# Mutating a nanobody against a YCII-related protein

The target is a YCII-related domain-containing protein from Nocardiaceae: MTVYAVQYRYSPELAGERQSARPQHNEWLQSLIARGTALCTGPFADGSGGLLIFESPSRLDLDEILAGDPFSVHNLIHETVIHEWKPLHGRVG

The starting binder is a nanobody (VHH) of 112 residues: EVQLVESGGGLVQAGGSLRLSCVASGISVEDAELAWYRQPPGNERDWVATIEIGSITYADSVKGRFTVSRDNAKNTLYLQMNSLEPEDTATYYCWDDKNTIWGQGTLVTVSS

Folding the sequences together gives this model.
């Protein structure tokens, strides 16, 4: 199991459409949190994107998980940046 | 437990005004990220407005006509709707983003 830091970057033109899909997006996240797949998620305070901390066996498995995000299904994410992450200290959330 | 209860819906003529209320329990409206959504008959739910600490945002279709406000003493979120059009006819829902909880909705019908 590997931890991934997933950053979404949003373009401002789609803010209304993201707001309309936000309940489905949050329900999707809650299901992954309940399974232990998503460890901590949230939007950036300025609305420019979000940070999602995931645990997955591989990058390929992570890509399949992320493809199920309603934001991805509706093409509402400008760019996704993914880093393998080694959490060492502290707790978030 | 978190509960949201909408009220204030009804029949109104085009050009008229209506104020919806969303009474919250189990959370404080002062601290919460809350939103209004609406579902027109036979259509999908659309975003109307979001209020969070320091920010209120509106869908383009309602800007200038709708205003969100809070009454912290009554733990209530309001949606003031002015210059109503028949296209505003919908069931209006209050949404708590953090807890993923919907209210039960209140029907607004705008007649021409």

Numbering is sequential along each chain, without an antibody scheme. The site is a helical surface comprising target G16, Q19, S20, R22, P23, N26 and Q30. From the binder's framework, W47 covers target G16, Q19 and S20, while Y37 and W102 meet target P23. Its CDR3 reaches target R22, P23, N26 and Q30.

All structures here are computed, as is every verdict on whether binding rises, falls or holds. Each round mutates the reference, the best design so far.

## Round 1: T100Y

Under T100Y, the interface is predicted to weaken. The CDR3 threonine rests against target N26 and Q30, whereas the tyrosine variant cannot be placed reliably. The ring may be too large here.

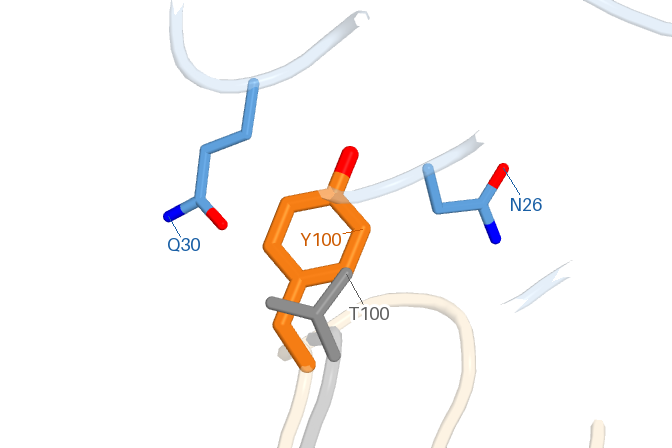
T100Y near target N26 and Q30, with the old side chain gray, the new one orange and target residues blue. Each close-up shows one of several predicted models, with close polar atoms joined by dashes; the text counts only contacts that most of the models share.

## Round 2: D97N

With D97N, the complex is expected to be about as stable as before. In CDR3, D97 forms a salt bridge with target R22 and a hydrogen bond to target N26. Neutral asparagine gives up the bridge but bonds to N26 through both side chain and backbone, perhaps compensating.

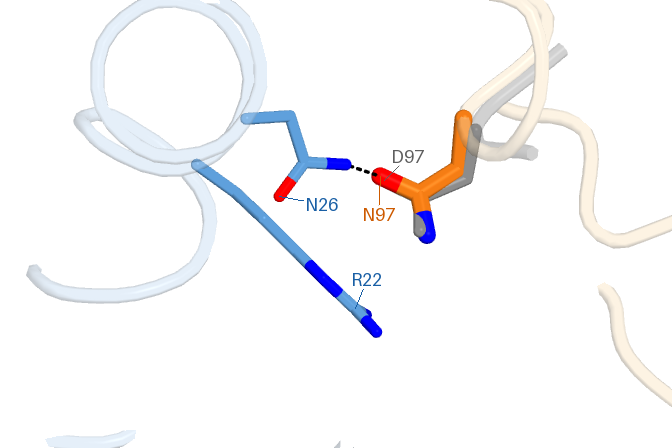
D97N beside target R22 and N26.

## Round 3: D97Q

According to the model, D97Q increases binding. Glutamine loses the salt bridge and only grazes target R22, N26 and P43, while binder W95 gains contact with R22 and N26. Asparagine also removes the charge, without benefit, so neutrality alone is no explanation. D97Q joins the reference.

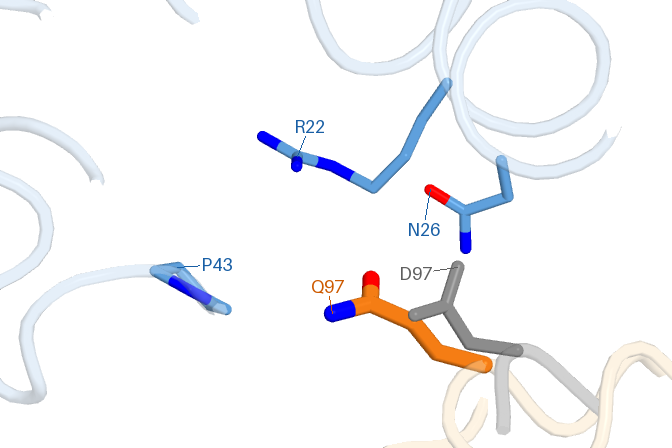
D97Q with target R22, N26 and P43.

## Round 4: T100I

With T100I, predicted association seems to hold. Isoleucine lies against target N26 and Q30, which threonine now only brushes. A modest branched side chain appears acceptable, but the closer contact earns nothing, and T100 stays.

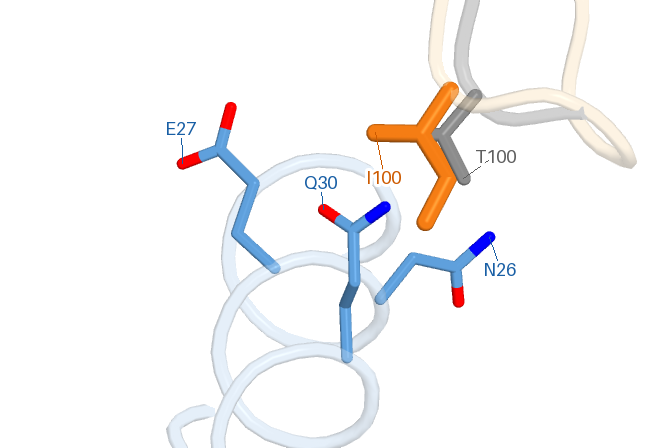
T100I beside target N26, E27 and Q30.

## Round 5: Q97S

Computation places Q97S about level with the reference. Glutamine's light contacts give way to a backbone hydrogen bond to target N26, and binder E33 in CDR1 forms a salt bridge with target R22. A long side chain seems unnecessary, though Q97 is retained.

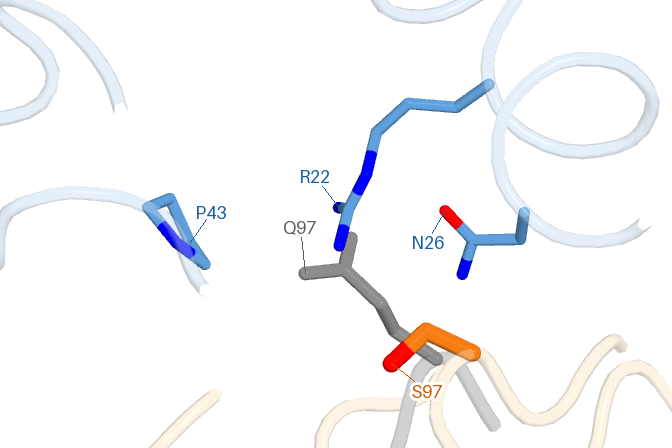
Q97S with target R22, N26 and P43.

## Round 6: E52K

Swap in E52K and the nanobody is predicted to bind far more weakly. This CDR2 glutamate has no steady target contact, yet the lysine variant has no dependable placement. Contacts do not explain this; the reversed charge may be unwelcome near target R22.

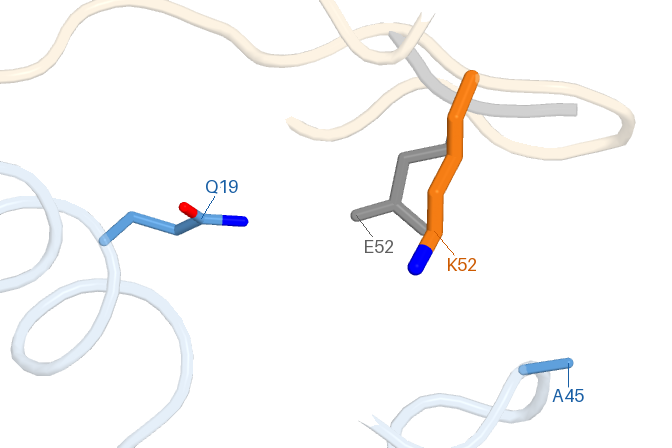
E52K laid onto the earlier design's pose, with target Q19 and A45.

## Round 7: T50Q

Under T50Q, the modelled interface becomes weaker. The CDR2 threonine only skims target Q19, and glutamine makes a hydrogen bond to it. That bond may not repay the cost of accommodating a longer side chain.

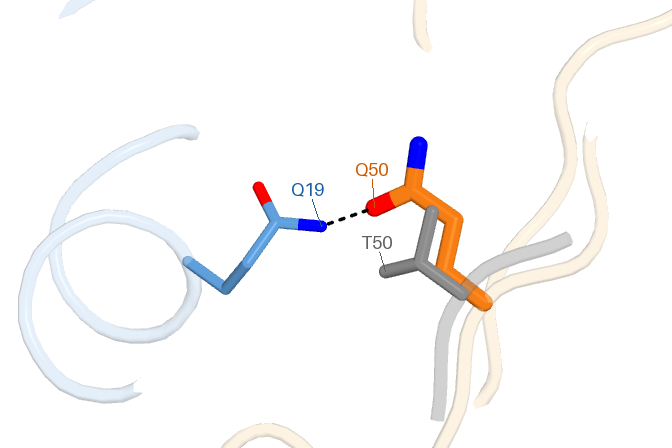
T50Q beside target Q19.

## Round 8: T50K

Assuming the binder acquires T50K, the predicted complex is much less stable. The light touch on target Q19 gives way to an uncertain binding arrangement. Lysine plausibly compounds excess length with a positive charge near target R22.

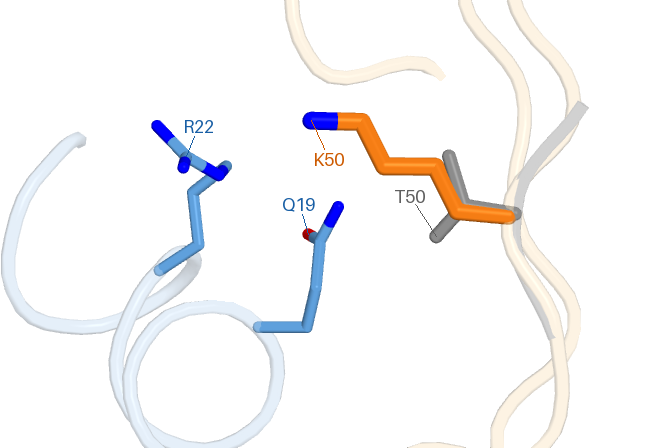
T50K laid onto the earlier design's pose, with target Q19 and R22.

## Round 9: Q97I+T100K

The model has Q97I+T100K sharply decreasing binding. The original residues lightly contact the region around target N26, and the variant finds no convincing placement. Either the hydrophobic branch at 97 or the long cation at 100 could be responsible.

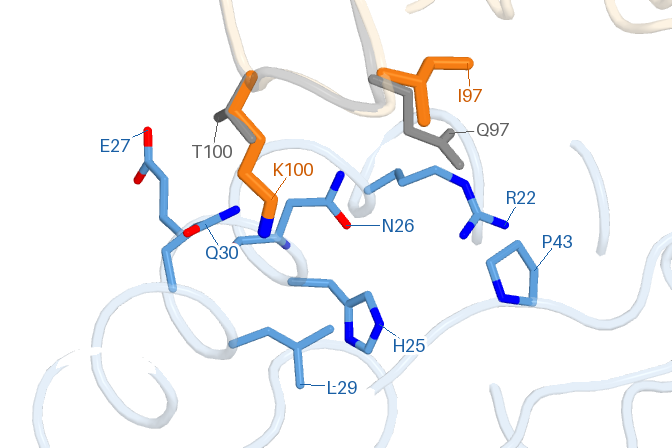
Q97I+T100K laid onto the earlier design's pose, with target R22, H25, N26, E27, L29, Q30 and P43.

## Round 10: W95Q

With W95Q, computed association deteriorates severely. The CDR3 tryptophan spreads across target R22, P23 and N26; with glutamine, the model cannot settle on a complex. Aromatic faces stack well against proline, and a flexible amide probably cannot substitute.

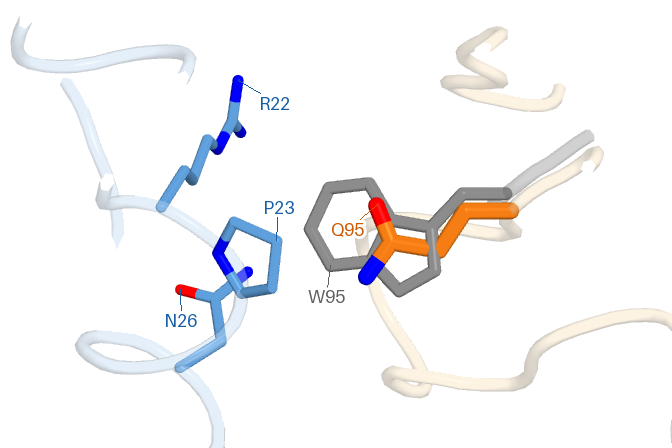
W95Q with target R22, P23 and N26.

## Round 11: G54R+W95Y

The prediction puts G54R+W95Y above the reference. Tyrosine keeps a ring against target P23 and hydrogen-bonds to target N26, while binder T100 settles against target N26 and Q30. Position 54 in CDR2 makes no steady contact before or after. Tyrosine offers the visible explanation, but neither mutation is tested alone. Both are carried forward.

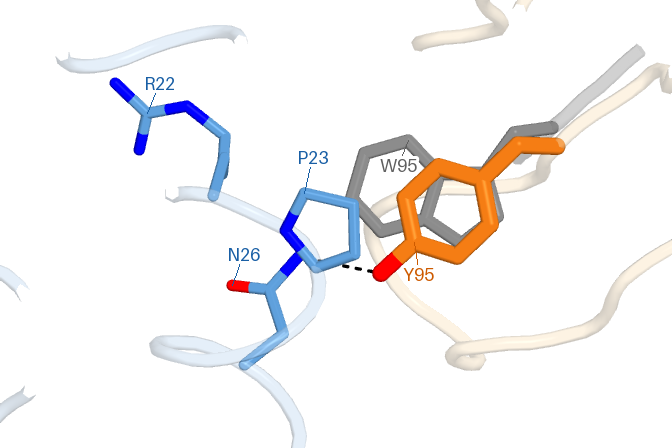
W95Y with target R22, P23 and N26.

## Round 12: T57L

Swap in T57L and the result is a stronger predicted binder. In CDR2, leucine lies against target Q19, which threonine hardly reaches. Binder T50 now nestles against Q19 and hydrogen-bonds to it, and binder W47 gains contact with target S20. Leucine may help enclose the glutamine, and it enters the reference.

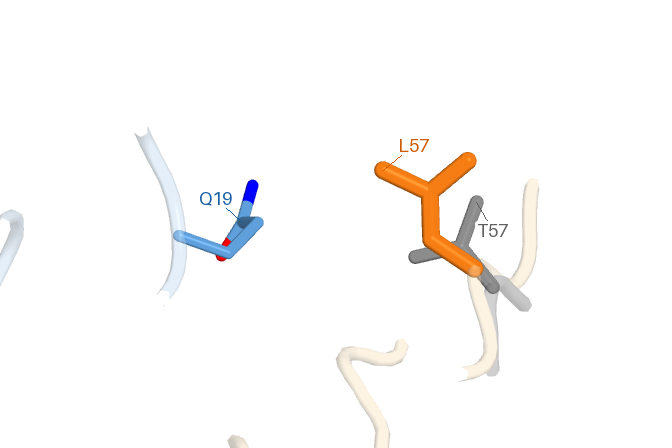
T57L beside target Q19.

## Round 13: T50F

Under T50F, the interface is expected to weaken. Phenylalanine still touches target Q19 but cannot supply threonine's hydrogen bond. Binder L57 loses contact with Q19, and binder Q97 loses a bond to target N26. As with glutamine and lysine, a larger residue seems to fit poorly.

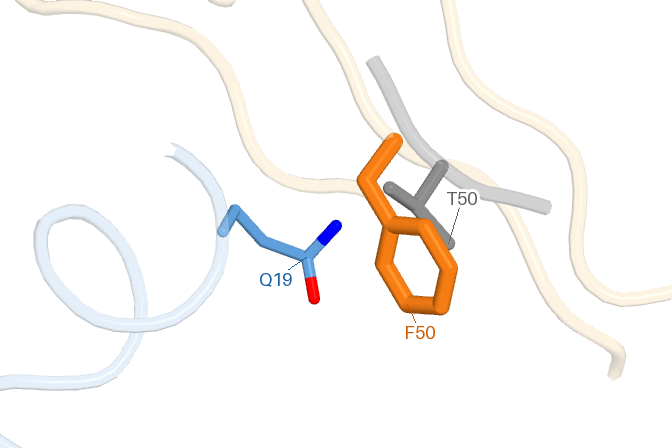
T50F beside target Q19.

## Round 14: Y95N

With Y95N, the modelled complex is less stable. Tyrosine's contact with target P23 and bond to target N26 both disappear, as asparagine is apparently too short to engage. New hydrogen bonds from binder Q97 and T100 do not make up the difference.

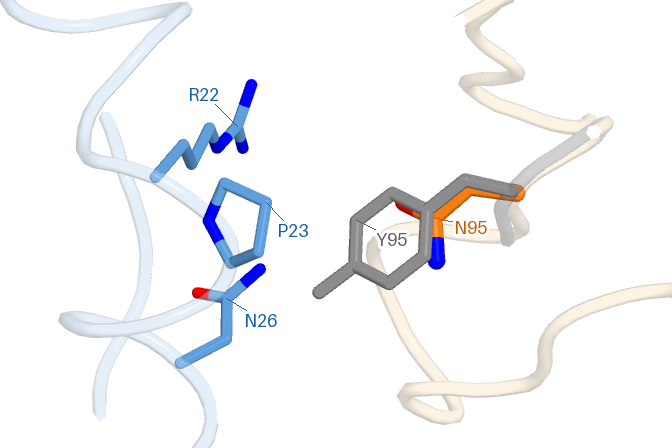
Y95N with target R22, P23 and N26.

## Round 15: Q97Y

According to the model, Q97Y decreases binding. By now, glutamine leans on target R22 and bonds to target N26 through side chain and backbone. Tyrosine keeps the R22 contact and backbone bond, but redirects its side-chain bond to target Q19. The exchange, or the added bulk, may be costly.

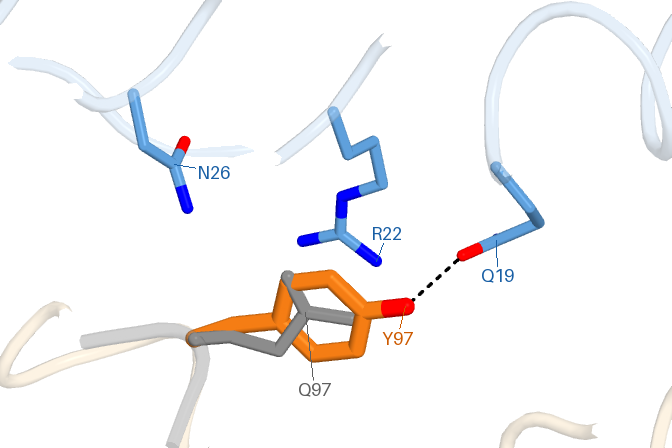
Q97Y with target Q19, R22 and N26.

## Round 16: E52Y+Y95M

With E52Y+Y95M, predicted association falls steeply. In the reference, E52 grazes target Q19 and R22, and Y95 engages target P23 and N26. The variant yields no trustworthy placement. Losing either the acid or the ring at 95 could account for this.

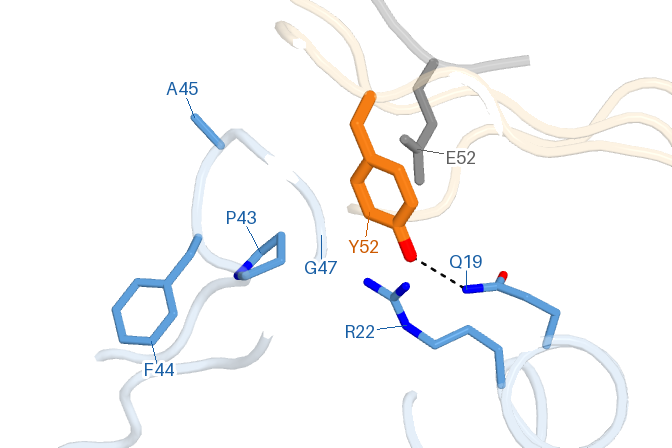
E52Y laid onto the earlier design's pose, with target Q19, R22, P43, F44, A45 and G47.

## Round 17: Q97S

On the current reference, Q97S is computed to bind about equally well. Serine gives up glutamine's packing against target R22 but hydrogen-bonds to both R22 and target N26, keeping the backbone bond too. Its hydroxyl seems an adequate substitute, and Q97 stays.

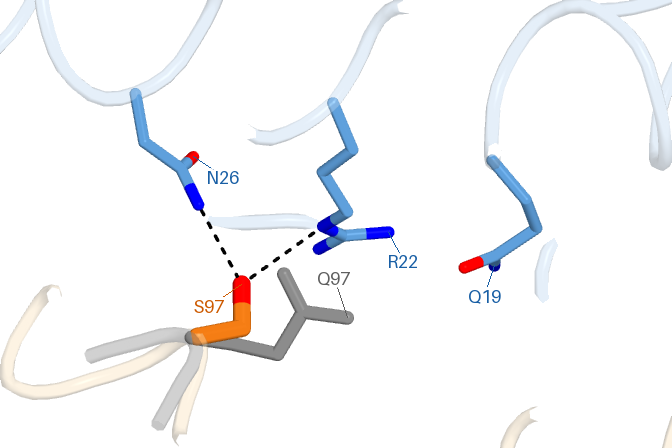
Q97S with target Q19, R22 and N26.

## Round 18: Y95H

Swap in Y95H and the predicted binder is weaker. Histidine preserves contact with target P23 but loses the bond to target N26. Tryptophan serves without that bond, so the smaller ring may also matter.

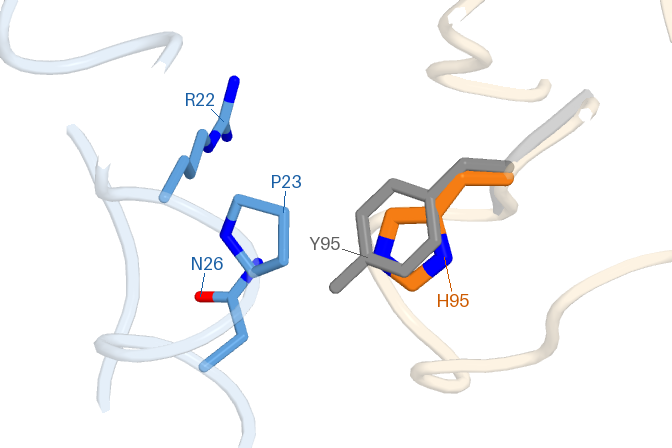
Y95H with target R22, P23 and N26.

## Round 19: Y95R

Under Y95R, the computed interface becomes far weaker. Arginine retains tyrosine's contact with target P23 and bond to target N26, but brings a positive charge close to target R22. Binder Q97 also loses a bond to N26. Repulsion probably outweighs the contacts preserved.

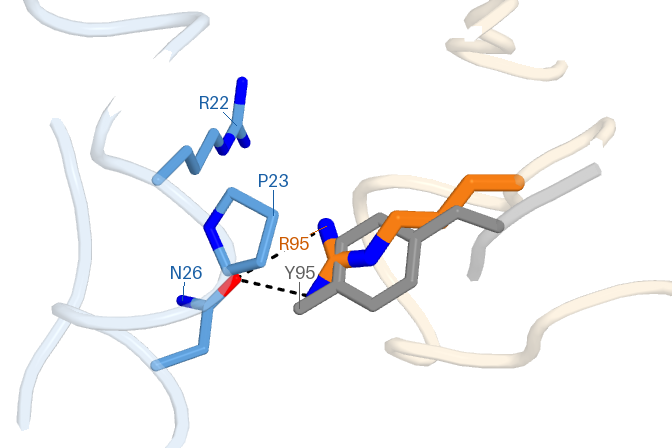
Y95R with target R22, P23 and N26.

## The final design

The best design, from round 12, carries G54R+T57L+W95Y+D97Q: EVQLVESGGGLVQAGGSLRLSCVASGISVEDAELAWYRQPPGNERDWVATIEIRSILYADSVKGRFTVSRDNAKNTLYLQMNSLEPEDTATYYCYDQKNTIWGQGTLVTVSS

It is predicted to bind far better than the start, with moderate confidence in the modelled interface.

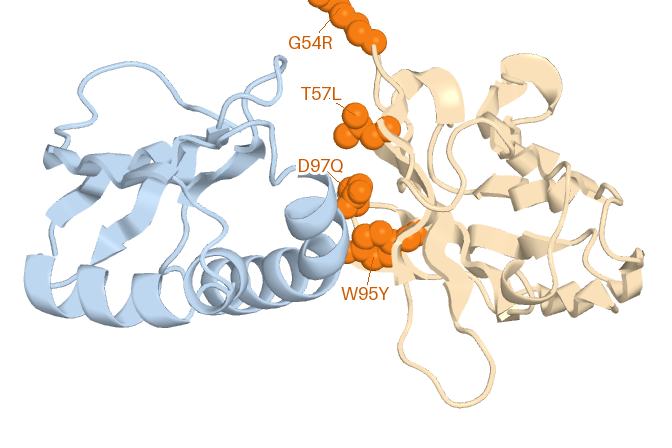
The final complex, with the target pale blue, the binder pale orange and side chains that differ from the start as orange spheres.

## What this target wants

The predictions favor aromatic cover for target P23, supplied by binder Y37, W102 and a large ring at 95. Tyrosine there also bonds to target N26, while smaller or nonaromatic replacements fare worse. Around target Q19, they favor a small threonine at binder position 50 and leucine at 57, alongside W47, which is never varied.

Facing target R22 and N26, binder position 97 does best with glutamine or serine and needs no negative charge; binder E33 supplies the final salt bridge to R22. Threonine or isoleucine suits position 100, against target N26 and Q30.

The predictions argue for keeping binder E52 and avoiding bulk at 50, 97 and 100, as well as positive charge at 50, 52 and 95. An added hydrogen bond is no guarantee of better predicted binding when the side chain's size or charge suits its surroundings poorly.